Biochemist: The target is the NET domain of Arabidopsis thaliana transcription factor GTE9: ENVVDPAKRVMTDEDRLKLGKDLESLTEFPAQLINFLRDHNSNEGGIGDDEIEIDINDLSDHALFQLRDLLDEHLREIQNKK

The starting antibody Fv, with each chain numbered sequentially, is: VH: QVQLQESGPGLVKPSETLSLTCTVSGFDISLANYHWVRQAPGKGLEWLGVITEKGKTSYNTPFTSRLTISVDTSKNQFSLKLSSVTAADTAVYYCARDEGLVLEHWGQGTLVTVSS VL: EIVLTQSPDFQSVTPKEKVTITCRASQSVSSSLHWYQQKPDQSPKLLIKHASTLQSGIPSRFSGSGSGTDFTLTINSLEAEDAATYYCQQSYQRPYTFGQGTKLEIK

A model of the two together, with the target as the first chain:
Amino acid sequence: ENVVDPAKRVMTDEDRLKLGKDLESLTEFPAQLINFLRDHNSNEGGIGDDEIEIDINDLSDHALFQLRDLLDEHLREIQNKK
Amino acid sequence: QVQLQESGPGLVKPSETLSLTCTVSGFDISLANYHWVRQAPGKGLEWLGVITEKGKTSYNTPFTSRLTISVDTSKNQFSLKLSSVTAADTAVYYCARDEGLVLEHWGQGTLVTVSS
Amino acid sequence: EIVLTQSPDFQSVTPKEKVTITCRASQSVSSSLHWYQQKPDQSPKLLIKHASTLQSGIPSRFSGSGSGTDFTLTINSLEAEDAATYYCQQSYQRPYTFGQGTKLEIK
């Protein structure tokens, strides 16, 4: 199934690993990533909105592709400001 | 293709509850966040609130006491209830699905008139 | 709450000319600023997401730029079908807010 509705896309283990590594490489998370992760994580936020526990394995494949896209846009933005 | 369609009564009396349903087709509703946005005749767009795929809700400040957004996954629908309506609530109401915090998919909109 | 102020409110334009619409945020929204087109009796249609990313299916004459508080939507060679009202919208923080709109008409 090579042509897939975006809602039905499956993220490979390789893609998950790369996503995880790219997230770990960030020294600081932009607000849009934090807000996205807060909305899509089953954990109630900790005390205060400043701290979010993130488990990418709690996200659906659809959410992971959205996260990939947001991260890519952020990385592009950083590169453009250099 | 993802499609959203608003439905509900077009006329609501003052002080009553405005109730709308958005039916989602082509996508499992439990996998996304959904928003309501309205537009008074001749005016701009006003964000009302969101329900997330985890069932969390967030409402625009003026509506926190009057607005309820809920989801029925068995019908692939989410809904809006706005209590104690006045003429100021007359508007076209849109449902929308967000993709990465962006409202990419919109319903066609339904006009609700609040009148005696 | 973050207020978005668009400029101009209204512009009458000639086909094939370049059109620039601005959106100023009352505080930084980083790149969480999106542009929509709305034609009469239609729902809004996403044009640009995240300040500068062109939505799939949108003509390349549309572009967006900016970050922080100052954003610009550009239509490089206006076509008659571009007559519409344009809105900016931020998703940086809740509540989400829209600009007041910019109406473009064709001369």
């Amino acid at each position: 199934e090579n042509v897939v509705d975006p809602a039905k896309r499956v993220m490979t283990d390789e893609d998950r690993l790369k996503l995880g590594k790219d997230l770990e490489s960030l020294t600081e998370f932009p607000a849009q990533l934090i807000n996205f992760l807060r909305d899509h994580n089953s954990n109630e936020g900790g005390i205060g909105d400043d701290e979010i526990e993130i488990d990418i394995n709690d996200l659906s494949d659809h959410a992971l592709f959205q996260l990939r896209d947001l991260l890519d846009e952020h990385l592009r933005e950083i590169q453009n400001k250099k | 293709q993802v499609q959203l369609q608003e439905s509900g009564p077009g006329l609501v009396k003052p002080s009553e509850t405005l109730s709308l349903t958005c039916t989602v087709s082509g996508f499992d509703i439990s996998l996304a966040n959904y928003h309501w946005v309205r537009q008074a005749p001749g005016k701009g767009l006003e964000w009302l609130g969101v329900i997330t795929e985890k069932g969390k809700t967030s409402y625009n400040t003026p509506f926190t006491s009057r607005l309820t957004i809920s989801v029925d996954t068995s019908k692939n629908q989410f809904s809006l209830k706005l209590s104690s309506v006045t003429a100021a609530d007359t508007a076209v109401y849109y449902c929308a699905r967000d993709e990465g915090l962006v409202l990419e998919h919109w319903g066609q909109g339904t006009l609700v008139t609040v009148s005696s | 709450e973050i207020v978005l102020t668009q400029s101009p409110d209204f512009q009458s334009v000639t086909p094939k000319e370049k059109v620039t619409i601005t959106c100023r945020a009352s505080q930084s929204v980083s790149s969480s600023l999106h542009w929509y087109q709305q034609k009469p009796d239609q729902s809004p249609k996403l044009l640009i997401k995240h300040a500068s990313t062109l939505q799939s299916g949108i003509p390349s004459r549309f572009s967006g730029s900016g970050s922080g508080t100052d954003f610009t939507l550009t239509i490089n060679s206006l076509e008659a079908e571009d007559a519409a009202t344009y809105y900016c919208q931020q998703s940086y923080q809740r509540p989400y807010t829209f600009g007041q709109g910019t109406k473009l008409e064709i001369k």

Structural biologist: Every structure and binding outcome here is computed rather than measured.

Biochemist: What happens in the first trial, heavy-chain Glu53Asp + Glu99Tyr?

Structural biologist: Predicted binding is greatly improved, and this becomes the template, the design that further substitutions build on. In CDR-H3, Glu99 only hydrogen-bonds to target His62, whereas Tyr99 lies against target His62, Gln66 and Asp69 and hydrogen-bonds to Asp69. A neutral ring with a hydroxyl plausibly suits this acidic stretch of helix better than a carboxylate. In CDR-H2, the shorter Asp53 keeps the bond to target His40. The substitutions arrive together, so neither gets sole credit.

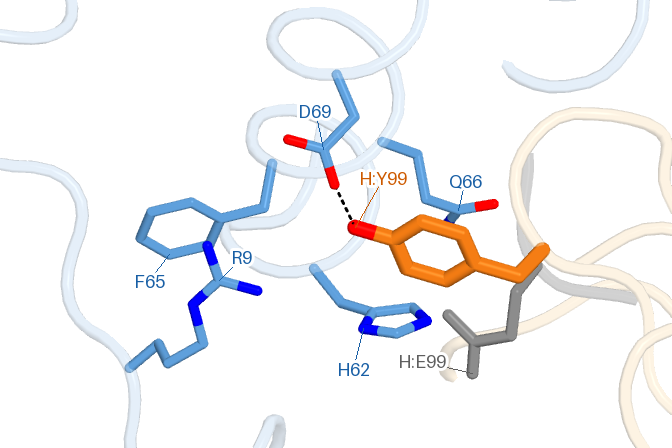
Heavy-chain Glu99Tyr near target His62, Gln66 and Asp69, with the old side chain gray, the new one orange and target residues blue. The close-ups each come from a single predicted structure, whose polar contacts are dashed; the text goes by what most predictions agree on, which may be fewer bonds.

Biochemist: What about heavy-chain Leu31Tyr + Lys56Tyr?

Structural biologist: It ranks far worse, so the template stays. In CDR-H2, Lys56 bonds to the target backbone at Arg38 and Asn41 and forms a salt bridge with target Glu44; tyrosine merely rests against target Asn43 and Glu44. In CDR-H1, Tyr31 engages target Ala7 and His62, where leucine makes little contact, but the binder shifts and heavy-chain Asn33 loses its bonds to target Asp39 and His40. Lost charge or added bulk could be responsible.

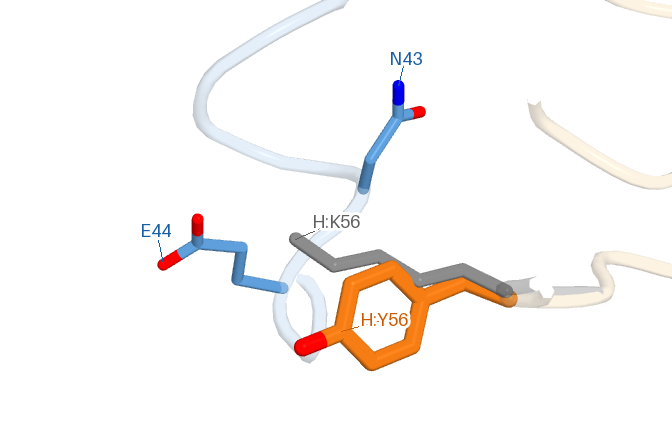
Heavy-chain Lys56Tyr near target Asn43 and Glu44, with the old binder laid onto the new pose.

Biochemist: And heavy-chain Tyr99Glu + light-chain Ser31Asn?

Structural biologist: That comes out behind in the prediction. Heavy-chain Glu99 bonds to target His62 and Gln66 but gives up the ring's packing and the bond to target Asp69, a likely cost. In CDR-L1, Asn31 trades serine's bond to target Glu77 for bonds to target Gln32 and the Glu73 backbone.

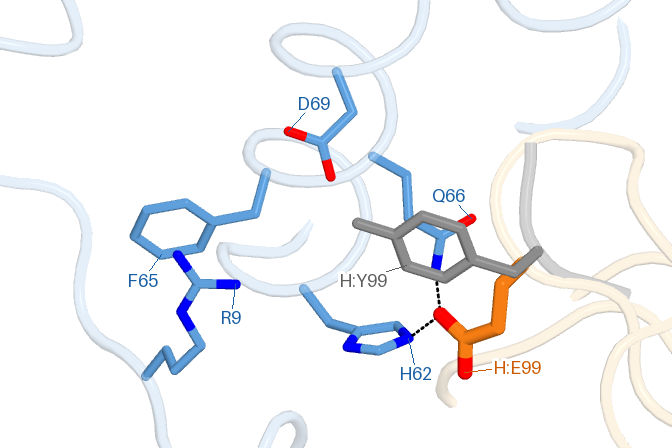
Heavy-chain Tyr99Glu beside target His62, Gln66 and Asp69.

Biochemist: How does light-chain Ser31Asn + Tyr92Leu fare?

Structural biologist: It ranks slightly better and becomes the template. Light-chain Asn31 bonds to target Gln32 in place of Glu77. In CDR-L3, Leu92 keeps tyrosine's contact with target Ala31 and its backbone bond to target Asn35, while also nestling against Gln32. Both substitutions converge on that target glutamine, which may explain the small gain.

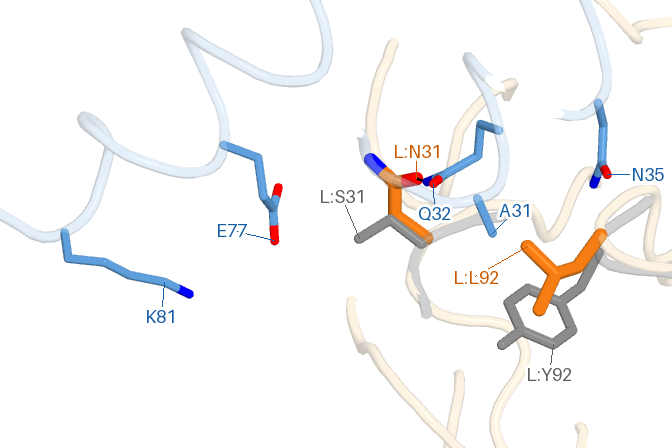
Light-chain Ser31Asn + Tyr92Leu with target Ala31, Gln32, Asn35 and Glu77.

Biochemist: What does light-chain Ser30Trp + Leu92Asn do?

Structural biologist: Predicted binding is slightly reduced. In CDR-L1, Trp30 reaches target Pro30 and His74 but forfeits serine's bond to target Gln32, and light-chain Asn31 loses its bond there too. The polar Asn92 only grazes the helix that leucine contacts. The new packing may not quite repay the looser hold around target Gln32.

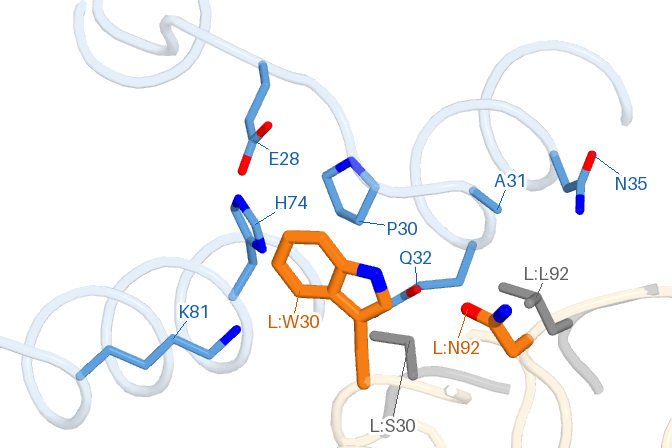
Light-chain Ser30Trp + Leu92Asn with target Pro30, Gln32, Asn35 and His74.

Biochemist: And heavy-chain Asp53Leu + Lys56Ser?

Structural biologist: Predicted binding is essentially unchanged, and the template stays. Leu53 still touches target His40 but cannot hydrogen-bond through its side chain, while the short Ser56 loses lysine's contacts with target Arg38, Asn41 and Glu44. New bonds elsewhere, including light-chain Ser52 to target Arg76, may compensate. Evidently a charge at heavy-chain position 56 is not essential.

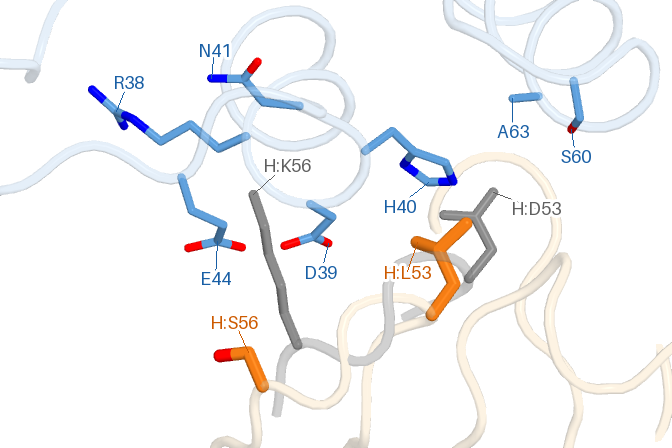
Heavy-chain Asp53Leu + Lys56Ser with target Arg38, His40, Asn41 and Glu44.

Biochemist: What comes of light-chain Thr53Glu + Arg94Asn?

Structural biologist: This is a far poorer predicted binder, and it cannot be placed reliably on the target. In the template, CDR-L2 Thr53 bonds to target Glu73, and CDR-L3 Arg94 forms a salt bridge with target Asp39. Putting an acid beside the former and removing the latter's positive partner could both hurt, though the new contacts are unknown.

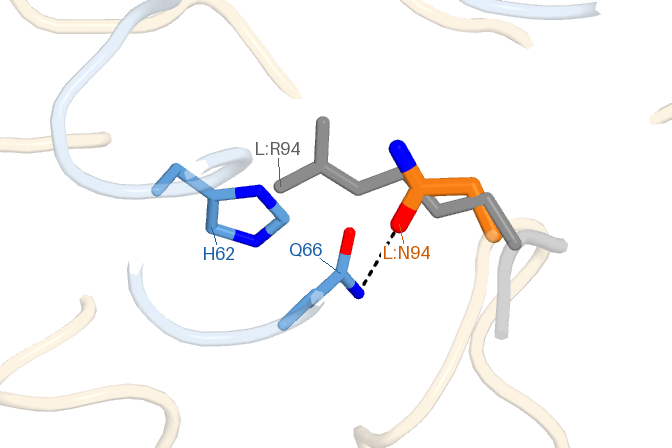
Light-chain Arg94Asn with target His62 and Gln66, the old binder laid onto the new pose.

Biochemist: How about heavy-chain Asn33Ser + light-chain Ser32Tyr?

Structural biologist: It ranks about level and is not kept. In CDR-H1, the shorter Ser33 loses asparagine's bonds to target Asp39 and His40. In CDR-L1, Tyr32 leans on target Gln32, which serine scarcely reaches, and nearby hydrogen bonds rearrange. Gains and losses may cancel.

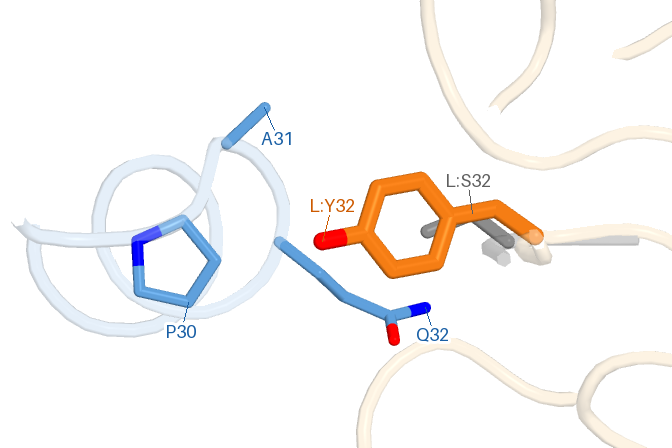
Light-chain Ser32Tyr beside target Pro30, Ala31 and Gln32.

Biochemist: And heavy-chain Tyr99Glu + Gly100Ser?

Structural biologist: Predicted binding is reduced. In CDR-H3, Ser100 keeps glycine's backbone bond to target Gln66, adds a side-chain bond and fits against target Gln66 and Leu70. Glu99, however, offers only a bond to target His62. Losing the ring is the likelier cause, although this trial does not isolate it.

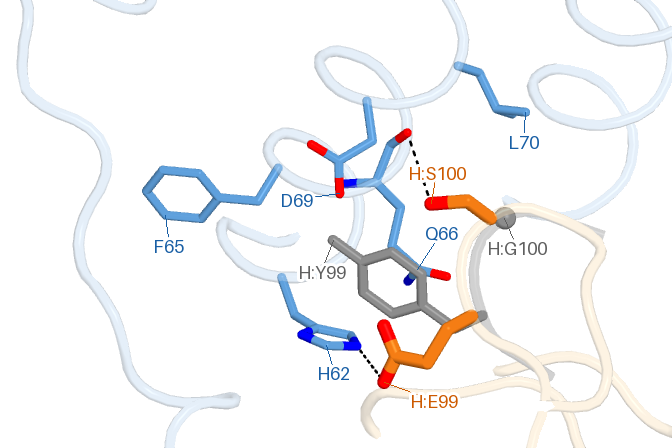
Heavy-chain Tyr99Glu + Gly100Ser with target His62, Gln66, Asp69 and Leu70.

Biochemist: What happens with heavy-chain Tyr99Glu + Leu101Tyr?

Structural biologist: The pair comes out far behind in the prediction. Glu99 again sacrifices the ring's packing. In CDR-H3, Leu101 sits against target Gln32, Phe36 and Leu70; tyrosine leaves Leu70 and bonds to target Asp39 and nearby backbone, while heavy-chain Asn33 loses its bonds to target Asp39 and His40. The drop exceeds those of the other Tyr99Glu trials, suggesting that this partly hydrophobic patch prefers leucine.

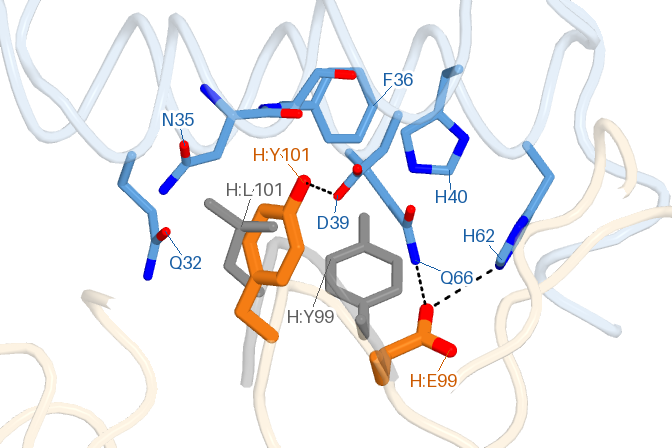
Heavy-chain Tyr99Glu + Leu101Tyr with target Phe36, Asp39, His62 and Gln66.

Biochemist: And light-chain Thr53Ser + Arg94His?

Structural biologist: It ranks worse. Ser53 keeps threonine's bond to target Glu73, without the packing, and adds one to target Arg76. His94 touches target Ile47 but, being shorter than arginine and mostly neutral, lacks the salt bridge to target Asp39. Both trials that remove Arg94 fall behind, which suggests that this charge pair matters.

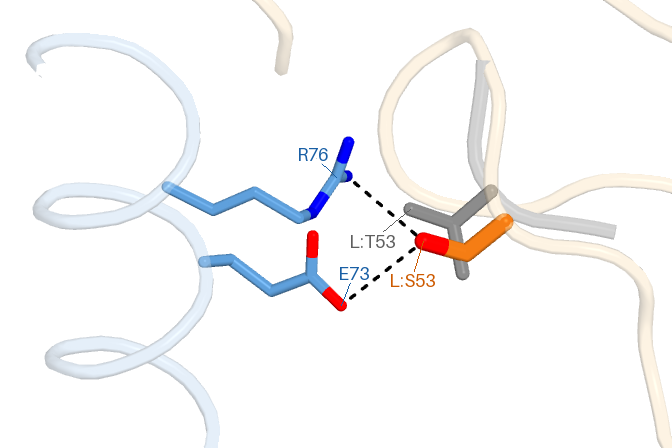
Light-chain Thr53Ser beside target Glu73 and Arg76.

Biochemist: What about heavy-chain Asp53Tyr + light-chain Ser30Leu?

Structural biologist: That makes a poorer predicted binder. Heavy-chain Tyr53 touches target His40 and light-chain Leu30 touches target Gln32, but each loses its predecessor's hydrogen bond. Heavy-chain Asn33 and Thr52 also lose their bonds to target Asp39. Since leucine at heavy-chain 53 is tolerated in another pairing, ring bulk or the accumulated losses may matter more than any single bond.

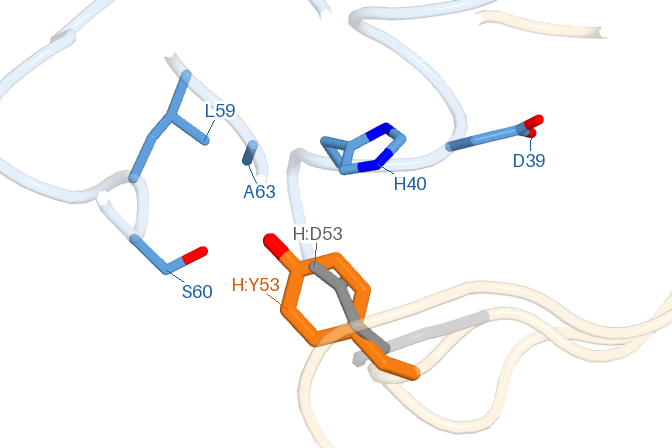
Heavy-chain Asp53Tyr near target Asp39, His40 and Ser60.

Biochemist: How does heavy-chain Tyr99Ser + Leu101Phe do?

Structural biologist: Predicted binding is sharply reduced. Ser99 only brushes target Gln66, abandoning tyrosine's contacts with target His62 and Asp69. Phe101 retains leucine's contacts and adds target Asn35, yet heavy-chain Asn33 and Lys54 lose their bonds to target His40. Serine is neutral, so the trouble with replacing Tyr99 may be lost packing as much as charge.

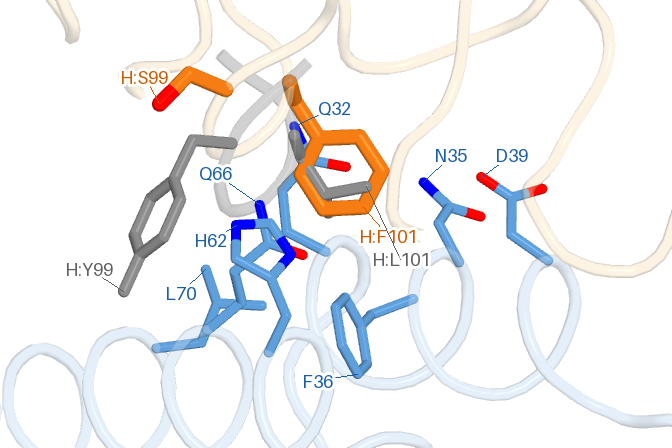
Heavy-chain Tyr99Ser + Leu101Phe with target Asn35, Phe36, Gln66 and Leu70.

Biochemist: And heavy-chain Thr52His + light-chain Leu92Tyr?

Structural biologist: It ranks far worse. In CDR-H2, His52 contacts target Asp39, as threonine does, but neighboring Asp53 and Lys54 lose their bonds to target His40. Light-chain Tyr92 keeps the backbone bond to target Asn35 without leucine's packing. Earlier templates accommodate that tyrosine, so I suspect the bulkier histidine disturbs its loop.

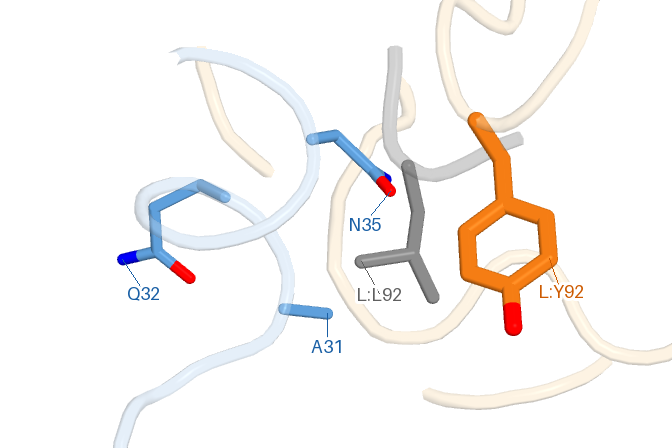
Light-chain Leu92Tyr beside target Ala31, Gln32 and Asn35.

Biochemist: What does heavy-chain Lys54Tyr + Gly100Ile give?

Structural biologist: A far poorer predicted binder, with no trustworthy placement. In the template, CDR-H2 Lys54 bonds to the target backbone at His40 and Asp58, and Gly100 lies close enough to bond to target Gln66 through its own backbone. A branched isoleucine might crowd that approach, or the lysine might be missed; there are no reliable new contacts to decide.

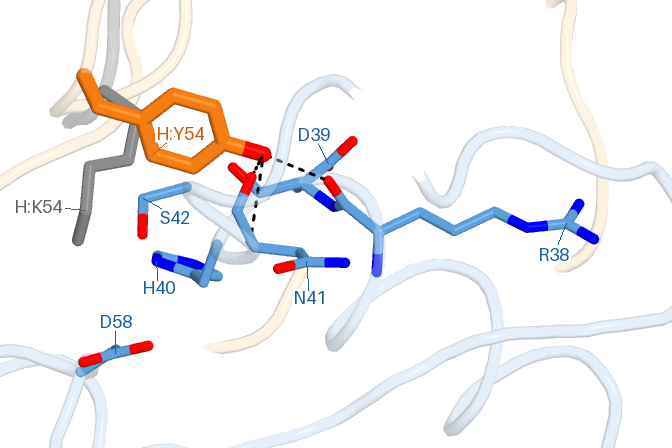
Heavy-chain Lys54Tyr with target His40, Ser42 and Asp58.

Biochemist: And heavy-chain Lys56Arg + Gly100Ala?

Structural biologist: It comes out slightly ahead in the prediction and becomes the template. Arg56 keeps lysine's contacts with target Arg38, Asn41 and Glu44, and its broader set of donors also reaches the target Asp39 backbone. Ala100 preserves the backbone bond and tucks a methyl against target Gln66 and Leu70. Heavy-chain Thr52 and Lys54 lose bonds to the target backbone, perhaps limiting the gain.

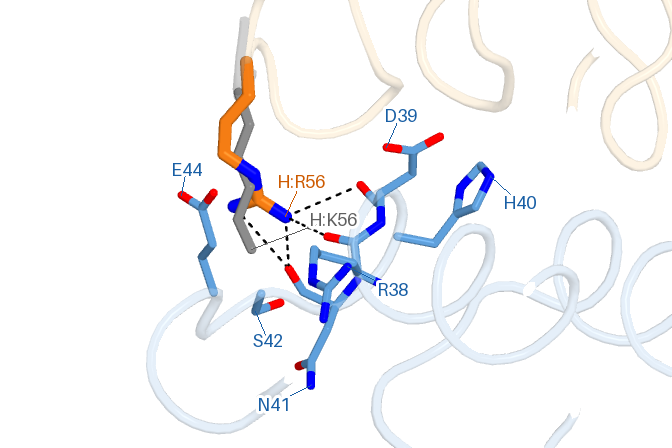
Heavy-chain Lys56Arg with target Arg38, Asp39, Asn41 and Glu44.

Biochemist: Which design is best overall?

Structural biologist: This template, which ranks far better than the start and has a confidently predicted interface. It carries heavy-chain Glu53Asp + Lys56Arg + Glu99Tyr + Gly100Ala and light-chain Ser31Asn + Tyr92Leu: VH: QVQLQESGPGLVKPSETLSLTCTVSGFDISLANYHWVRQAPGKGLEWLGVITDKGRTSYNTPFTSRLTISVDTSKNQFSLKLSSVTAADTAVYYCARDYALVLEHWGQGTLVTVSS VL: EIVLTQSPDFQSVTPKEKVTITCRASQSVSNSLHWYQQKPDQSPKLLIKHASTLQSGIPSRFSGSGSGTDFTLTINSLEAEDAATYYCQQSLQRPYTFGQGTKLEIK

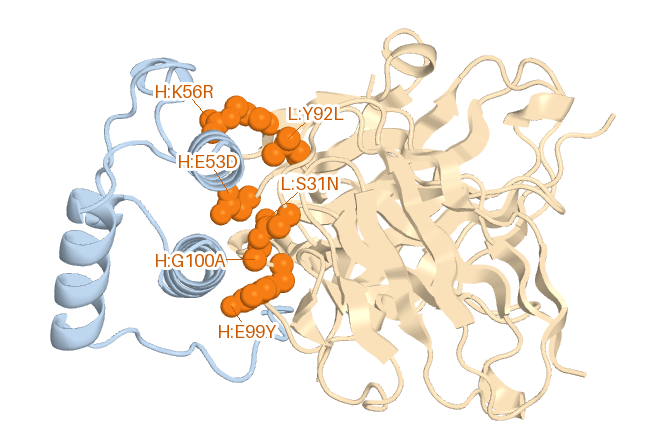
The final complex, with the target pale blue, the binder pale orange and side chains that differ from the start as orange spheres.

Biochemist: So what does this target want from a binder?

Structural biologist: The substitutions are all paired, so single-position preferences are inferences. In CDR-H3, the predictions favor tyrosine at 99 along target His62, Gln66 and Asp69, a small residue at 100, and leucine at 101 against target Phe36 and Leu70. Around target Asp39 and His40, they favor compact polar residues at heavy-chain 33, 52 and 53 and long hydrogen-bond donors at 54 and 56, with some latitude at 33, 53 and 56. In the light chain, they favor Arg94 opposite target Asp39 and, more mildly, small polar residues at 30 and 31 and leucine at 92 around target Gln32.

They disfavor replacing heavy-chain Tyr99 or light-chain Arg94, placing an acid beside target Glu73, and adding rings in CDR-H2 or bulk at heavy-chain 100 and 101, where new local contacts can come at the expense of neighboring hydrogen bonds.